Q: The target is a DUF493 domain-containing protein from Flavobacteriaceae.

Target sequence: MYLLPARKRIFVENENCMSSESKSEAFYARLREQLEGDTQWPAPYLYKFIVPASNEKIAEIEAIFDRMGAEIQTRDSSKGTYTSVSIKVTMDSPDAVIEKYLQVSEVEGVISL

Starting minibinder: ENYRLVAIITFRAKGKRMIVRLYRDLDNDRYVFTVILIEEDGEVYEKLIVVDFDPNASVEEVIDFVKEIVELMDDSFINATVEVELLQ

Predicted starting complex, target first:
Amino acid sequence: MYLLPARKRIFVENENCMSSESKSEAFYARLREQLEGDTQWPAPYLYKFIVPASNEKIAEIEAIFDRMGAEIQTRDSSKGTYTSVSIKVTMDSPDAVIEKYLQVSEVEGVISL
Amino acid sequence: ENYRLVAIITFRAKGKRMIVRLYRDLDNDRYVFTVILIEEDGEVYEKLIVVDFDPNASVEEVIDFVKEIVELMDDSFINATVEVELLQ
């Protein structure tokens, strides 16, 4: 059984009052609360990211999950403009889950689903 | 936030629906869209996606981008029935 990254997510953002850094912190705080309340850890987790189709960007994401026993699948959009990267991996804690989101967020053009 | 609703795009596949509300963010010159996924069992997922898309892009170009994102979010929507409601 793998946890979906967002089974039901409602975030309230104050876009006019928050910097990008503060906005990210609020998002991760809400995510951490949900993860702590939803399951016991370690637990299987499913990440899904979308990037512009680029072997370099895909490799950057794969390296972040290297040596974790992760199952990684990629799929190009029908037009080939974008690629989804799906990662099934057992994570030790909500903090570990968030750390991976932070690492992946440094990949230019990534959308975290 | 100063958003103008531009389009509502409904994707239907196998008893599932994705409803996308596409907005123009008038303050930051970008597009924002919300996605609501309604699963067969009635479970609801909601996601906010912010995209710094070319400010000169047509609405049609942005809708095409949304179609690609929806397809990548859930492959059951690759051959979905798509309804587009454009707003002024």

A: Every structure and binding outcome here is a computed prediction, not a measurement.

Q: Is the binder mutant Val44Tyr+Leu72Asn+Met73Lys an improvement over the start? Val44 grazes target Lys8, Leu72 nestles against target Ile50, Arg75, Ser77 and Tyr82 through Ser84, and Met73 meets target Lys48 and Leu113.

A: No, it's predicted to be a large step backward. No reliable binding pose emerges, perhaps because neighboring hydrophobic contacts on the binder's helix turn polar.

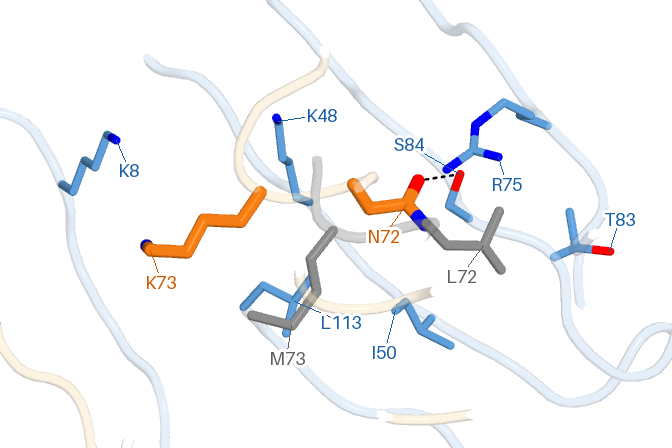
Leu72Asn+Met73Lys near target Lys48, Ile50 and Leu113, with old side chains gray, new ones orange and target residues blue. In every panel, a dashed line is a polar contact in that particular model; only those that persist from model to model count as bonds in the text.

Q: Does Glu43Asn+Leu48Asp+Glu68Gly make this a weaker binder? Glu43 forms a salt bridge with target Arg7, Leu48 contacts target Glu13, and Glu68 hydrogen-bonds to target Ser77 and Thr81.

A: Yes, much weaker in the prediction. Asn43 and Asp48 make no lasting contact, and Gly68 only brushes target Ser77. Glycine cannot replace glutamate's side-chain hydrogen bonds, which probably contributes.

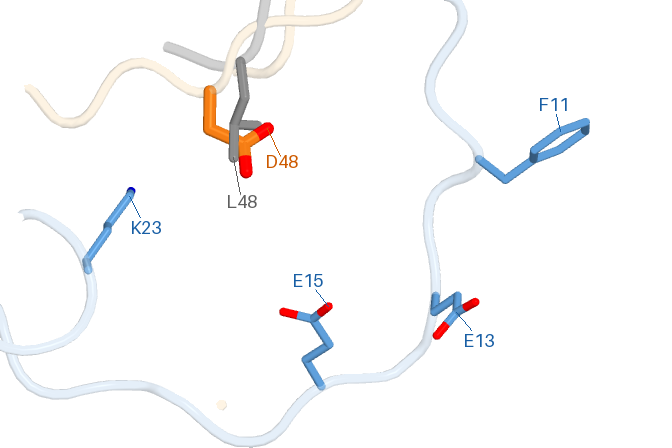
Leu48Asp near target Phe11, Glu13 and Glu15.

Q: Could Tyr45Phe+Leu48Pro+Leu72Asp cost the binder some grip? Tyr45 lies against target Arg7 and Lys8, Leu48 against target Glu13, and Leu72 against the target's Ile50 patch.

A: Yes, the predicted grip loosens sharply, leaving no trustworthy pose. Proline may disrupt the binder's fourth strand, while aspartate brings charge to a partly hydrophobic site.

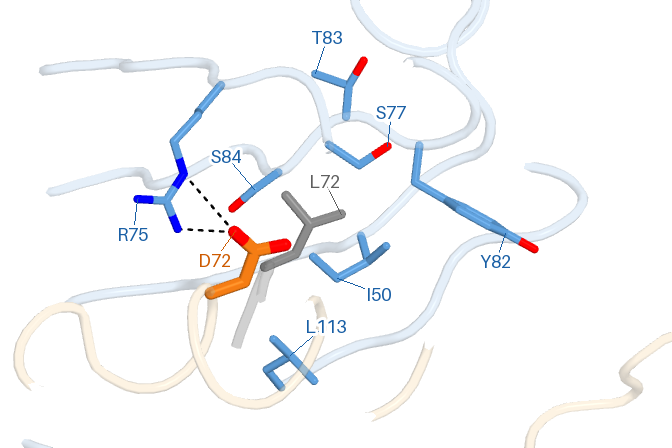
Leu72Asp near target Ile50, Arg75 and Tyr82.

Q: If Glu43Asp+Leu48Ile+Leu72Glu were the only difference, would binding remain the same? The original residues meet target Arg7, Glu13 and the Ile50 patch, respectively.

A: No, it would be expected to decrease. Glu72 gains a salt bridge to target Arg75 and a hydrogen bond to target Ser84, but Asp43 loses the bridge to target Arg7. The new polar contacts may not repay that loss and leucine's removal.

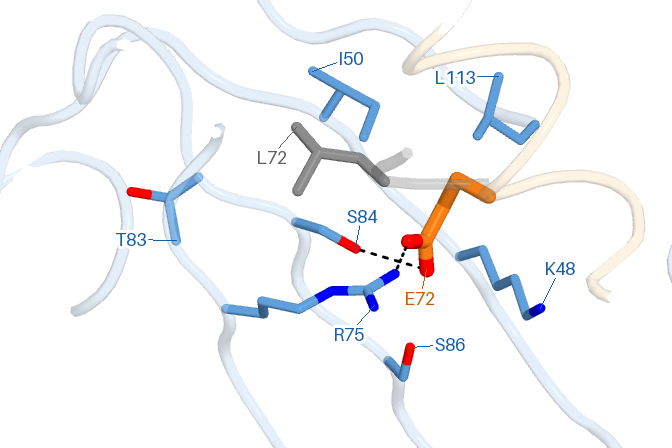
Leu72Glu near target Ile50, Arg75 and Ser84.

Q: Does Glu43Arg+Val50Thr+Glu68Lys favor binding or disfavor it? Glu43 pairs with target Arg7, Val50 has no stable contact, and Glu68 holds the target loop around Lys79.

A: It strongly disfavors predicted binding, and no dependable pose appears. Both charge reversals plausibly create repulsion from positive target residues.

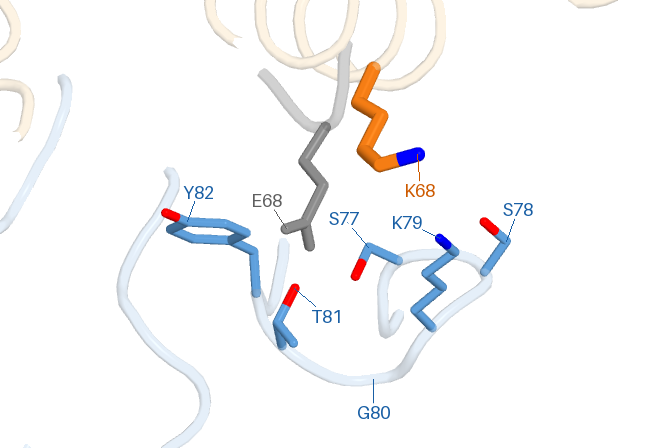
Glu68Lys near target Ser77, Lys79 and Thr81.

Q: Say what Tyr45Ile+Glu68Ala+Glu71Asp does to the interaction. Tyr45 touches target Arg7 and Lys8, Glu68 hydrogen-bonds to target Ser77 and Thr81, and Glu71 to target Ser78.

A: It greatly loosens the modeled interaction. Ile45 still meets target Arg7 and Asp71 gains a salt bridge to target Arg75, but those hydrogen bonds disappear. Alanine cannot supply them, and aspartate may be too short.

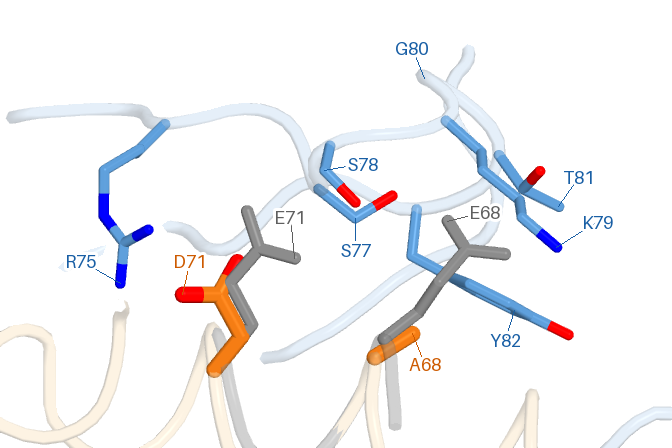
Glu68Ala+Glu71Asp near target Arg75, Ser77 and Ser78.

Q: Is Asp27Glu+Ile49Thr+Glu71Lys an improvement? Asp27 has no regular target partner, Ile49 skims target Ile111 and Leu113, and Glu71 engages target Ser77 and Ser78.

A: No, it's a large predicted setback, so the start remains the current lead. Lys71 keeps a backbone hydrogen bond to target Arg75 but leaves the serines, suggesting lysine suits this loop poorly.

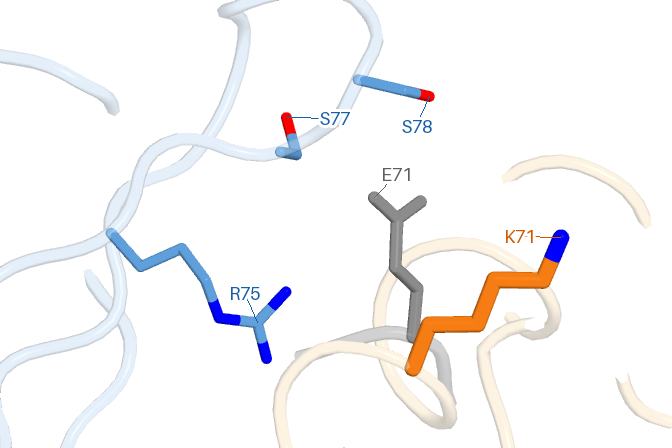
Glu71Lys near target Arg75, Ser77 and Ser78.

Q: Does Tyr45Thr+Phe65His+Leu87Ile make this a weaker binder? Tyr45 rests on target Arg7 and Lys8, helix residue Phe65 on target Tyr82, and Leu87 makes no lasting contact.

A: No, a stronger one by prediction, and it becomes the current lead. His65 stays against target Tyr82 and adds a hydrogen bond to it, while Thr45 only grazes target Lys8. A polar ring may suit tyrosine's hydroxyl, though the pose also shifts and no mutation is tested alone.

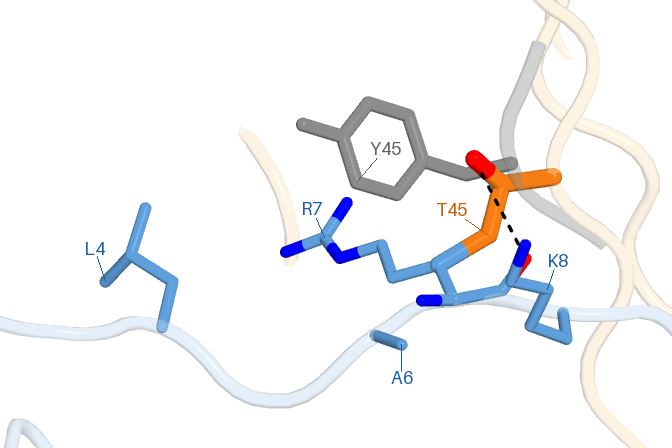
Tyr45Thr near target Arg7 and Lys8.

Q: Could Val50Ala+Phe53Arg+Ile69Ala cost the current lead some grip? Val50 brushes target Glu15, Phe53 brushes target Tyr82, and Ile69 presses against target Tyr82 and Ile111.

A: Yes, the computed grip loosens greatly. Ala69 no longer reaches target Ile111, and binder His65 loses target Tyr82. Less hydrophobic bulk may let the helix slip.

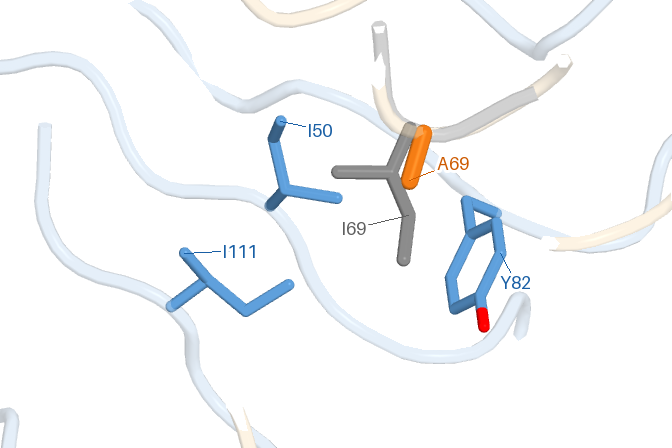
Ile69Ala near target Ile50, Tyr82 and Ile111.

Q: With only Tyr3Arg+Leu48Val+Leu72Met changed, would binding remain the same? Tyr3 skims target Glu15, Leu48 now contacts target Val12, and Leu72 occupies the target's Ile50 patch.

A: No, it would fall steeply, according to the prediction. Arg3 and Val48 lose contact, while Met72 keeps most of leucine's partners but not target Lys48 or Arg75. Flexible methionine may fit less snugly, though the other losses could matter too.

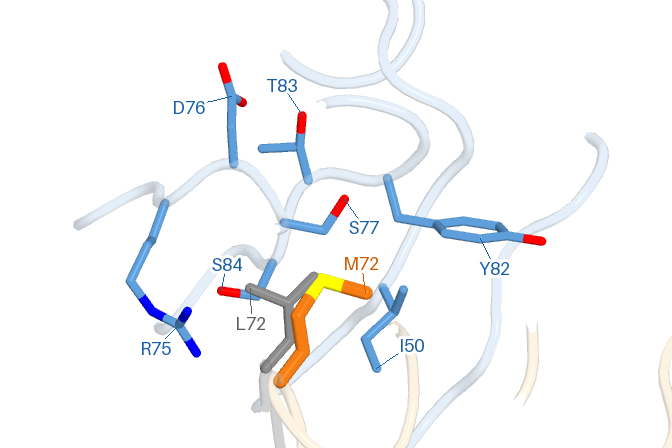
Leu72Met near target Ile50, Tyr82 and Ser84.

Q: Does Asp64Glu+Glu71Asn+Met73Phe favor binding or disfavor it? Asp64 grazes target Lys79, Glu71 hydrogen-bonds to target Ser78, and Met73 leans on target Leu113.

A: It heavily disfavors modeled binding. Glu64 gains a salt bridge to target Lys79 and Phe73 adds target Ile50, but Asn71 loses target Ser77 and Ser78. Releasing those serines probably outweighs the gains.

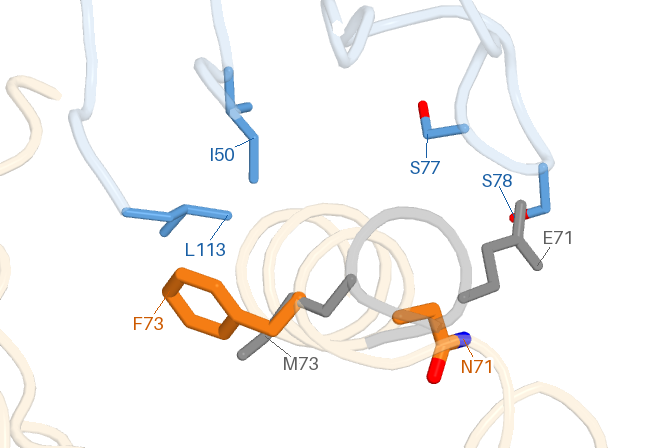
Glu71Asn+Met73Phe near target Ile50, Ser78 and Leu113.

Q: Say what Leu37His+Phe53Val+Ile78Lys does to the interaction. Leu37, on the third strand, lacks a stable contact, while loop residues Phe53 and Ile78 brush target Tyr82 and Arg75, respectively.

A: It tightens the predicted interaction, making this mutant the current lead. His37 has no steady partner, and Val53 and Lys78 merely skim target Tyr82 and Ser78. A shifted pose brings binder Asp52 against target Gly109, but also near the similarly charged Glu108. These contacts don't explain the gain.

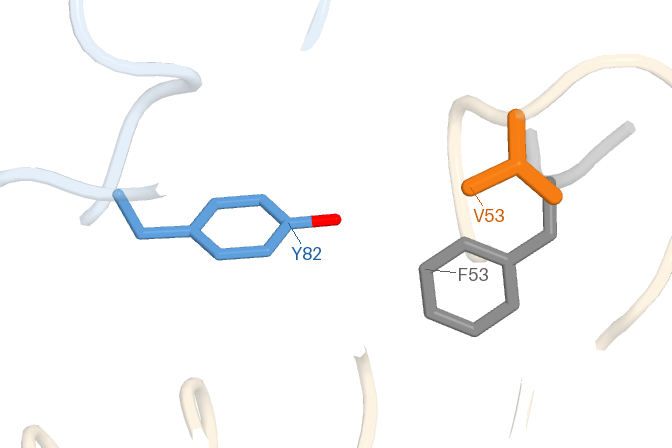
Phe53Val near target Tyr82.

Q: Is Glu43Asn+Lys47Met+Val51Leu an improvement over the current lead? Glu43 now has no lasting contact, Lys47 lies against target Leu113, and Val51 grazes target Tyr82.

A: No, it's predicted to be on par and isn't kept. Met47 still meets target Leu113, suggesting this contact needs a long side chain more than a charge.

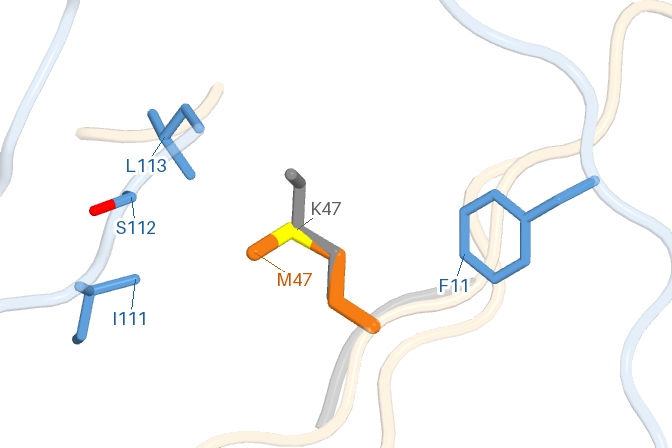
Lys47Met near target Ile111 and Leu113, with the old binder overlaid on the new pose.

Q: Does Glu1Lys+Glu68Lys+Ile69Ala weaken the binder? Glu1 has no regular partner, Glu68 hydrogen-bonds to target Ser77 and Thr81, and Ile69 contacts target Tyr82 and Ile111.

A: Yes, predicted binding is far weaker, with no credible pose. Lys68 may repel target Lys79, while alanine removes hydrophobic support next door.

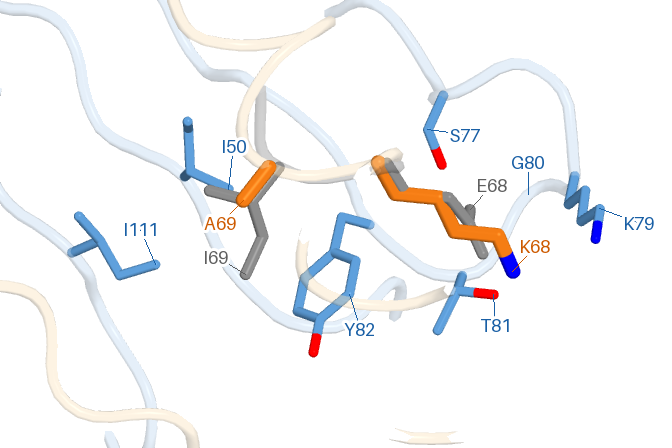
Glu68Lys+Ile69Ala overlaid on the earlier design's pose, near target Lys79, Tyr82 and Ile111.

Q: Could Glu1Gln+Asp64Glu+Leu72Asn cost some grip? Glu1 lacks a stable contact, Asp64 skims target Lys79, and Leu72 sits against target Ile50 and Tyr82.

A: Yes, the expected grip loosens drastically, and the pose is uncertain. Asparagine is close to leucine in size, so its polarity is a likely problem.

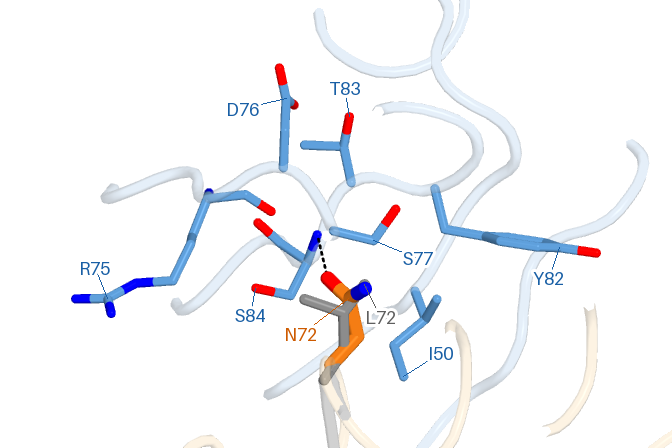
Leu72Asn near target Ile50, Tyr82 and Ser84.

Q: If Lys47Asn+Glu68Leu+Glu71Ser were the only difference, would binding hold steady? Lys47 touches target Leu113, and both glutamates hydrogen-bond to the target loop spanning Ser77 to Thr81.

A: No, computed binding drops sharply. Asn47 loses target Leu113, Leu68 lies against the loop without hydrogen bonds, and Ser71 leaves the target serines. Packing alone seems insufficient at this polar loop.

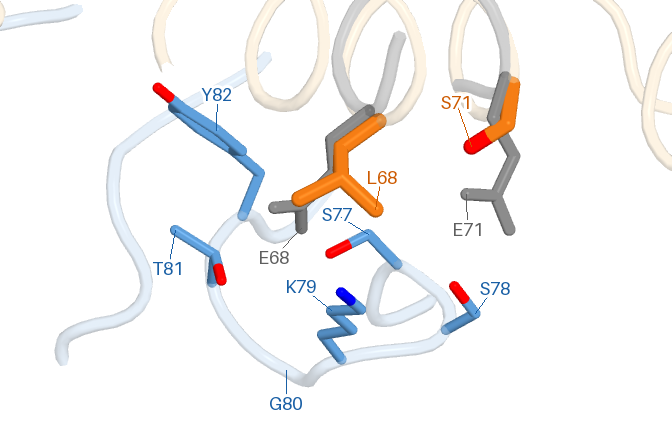
Glu68Leu+Glu71Ser near target Ser77, Ser78 and Thr81.

Q: Does Glu43Val+Val44Tyr+Met73Phe favor binding or disfavor it? Glu43 has no steady partner, Val44 brushes target Lys8, and Met73 meets target Leu113.

A: Neither, it seems from the prediction, so the current lead stays. Tyr44 settles against target Lys8 and Phe11, and Phe73 adds target Ile50, while binder Lys47 loses target Leu113. Gains and losses may cancel.

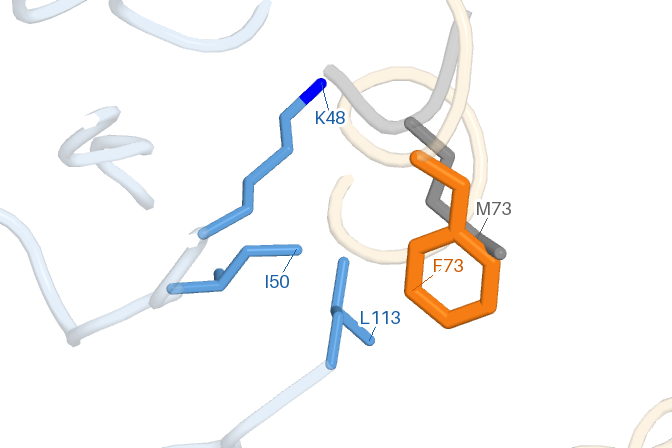
Met73Phe near target Lys48, Ile50 and Leu113.

Q: Say what Val44Ile+Glu46Lys+Lys47Met does to the interaction. Val44 grazes target Lys8, Glu46 skims target Lys8, Arg9 and Val12, and Lys47 contacts target Leu113.

A: Nothing notable; the modeled interaction holds, and the current lead is unchanged. Met47 keeps target Leu113 and adds target Arg7, while Ile44 and Lys46 make only glancing contacts. This stretch of strand appears tolerant.

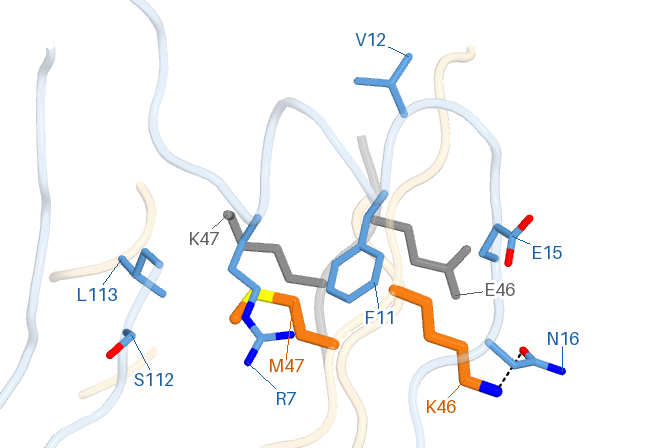
Glu46Lys+Lys47Met near target Arg7, Phe11, Glu15 and Leu113.

Q: Is Glu1Asn+Val51Ile+Leu72Phe an improvement? Glu1 makes no lasting contact, Val51 brushes target Tyr82, and Leu72 covers the target's Ile50 patch.

A: No, it's a large step backward in predicted binding. Phe72 additionally reaches target Arg75 and Asp76, but binder Glu71 loses its contact with target Ser77 and its bond to target Ser78's backbone. The bulky ring may push the helix out of position.

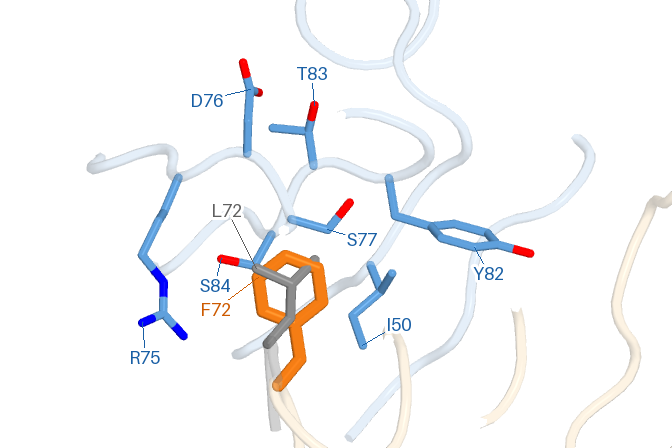
Leu72Phe near target Ile50, Arg75, Asp76 and Tyr82.

Q: Which design comes out best overall?

A: The one carrying Tyr45Thr+Phe65His+Leu87Ile and Leu37His+Phe53Val+Ile78Lys. It is predicted to bind far better than the start, with a confidently modeled interface.

Its sequence: ENYRLVAIITFRAKGKRMIVRLYRDLDNDRYVFTVIHIEEDGEVTEKLIVVDVDPNASVEEVIDHVKEIVELMDDSFKNATVEVELIQ

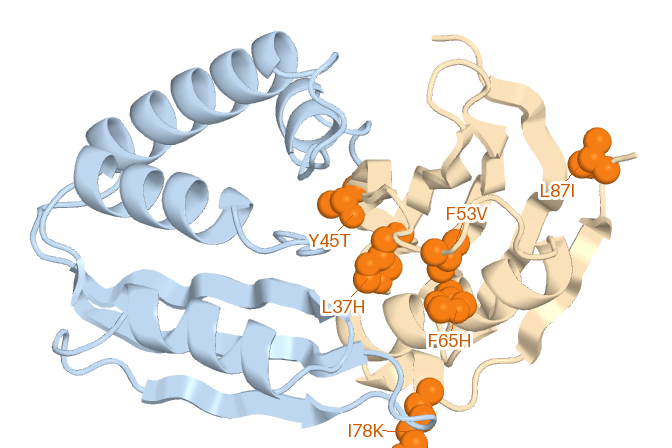
The final complex, with the target pale blue, the binder pale orange and side chains that differ from the start as orange spheres.

Q: What does this target want from a binder?

A: The predictions favor a helix combining hydrophobic packing with hydrogen bonds, though each preference is inferred from grouped mutations. Binder Leu72 fits against target Ile50 and Tyr82, and every mutant replacing it fares worse. Binder Glu68 and Glu71 supply long, acidic side chains that bond to target Ser77, Ser78 and Thr81. Binder His65 offers target Tyr82 a polar ring, while hydrophobic Ile69 and Met73 cover target Ile111 and Leu113, respectively.

Around that core, binder Ile49 meets target Ile111, Lys47 meets target Leu113, and Asp75 forms a salt bridge with target Arg75. Binder positions 43, 44 and 46 look permissive, and methionine at 47 or phenylalanine at 73 seems tolerated.

The predictions argue against shortening or reversing the charge of binder Glu68 and Glu71, trimming Ile69 to alanine, or exchanging Leu72 for a polar, charged, more flexible or aromatic residue, even when the change brings new contacts.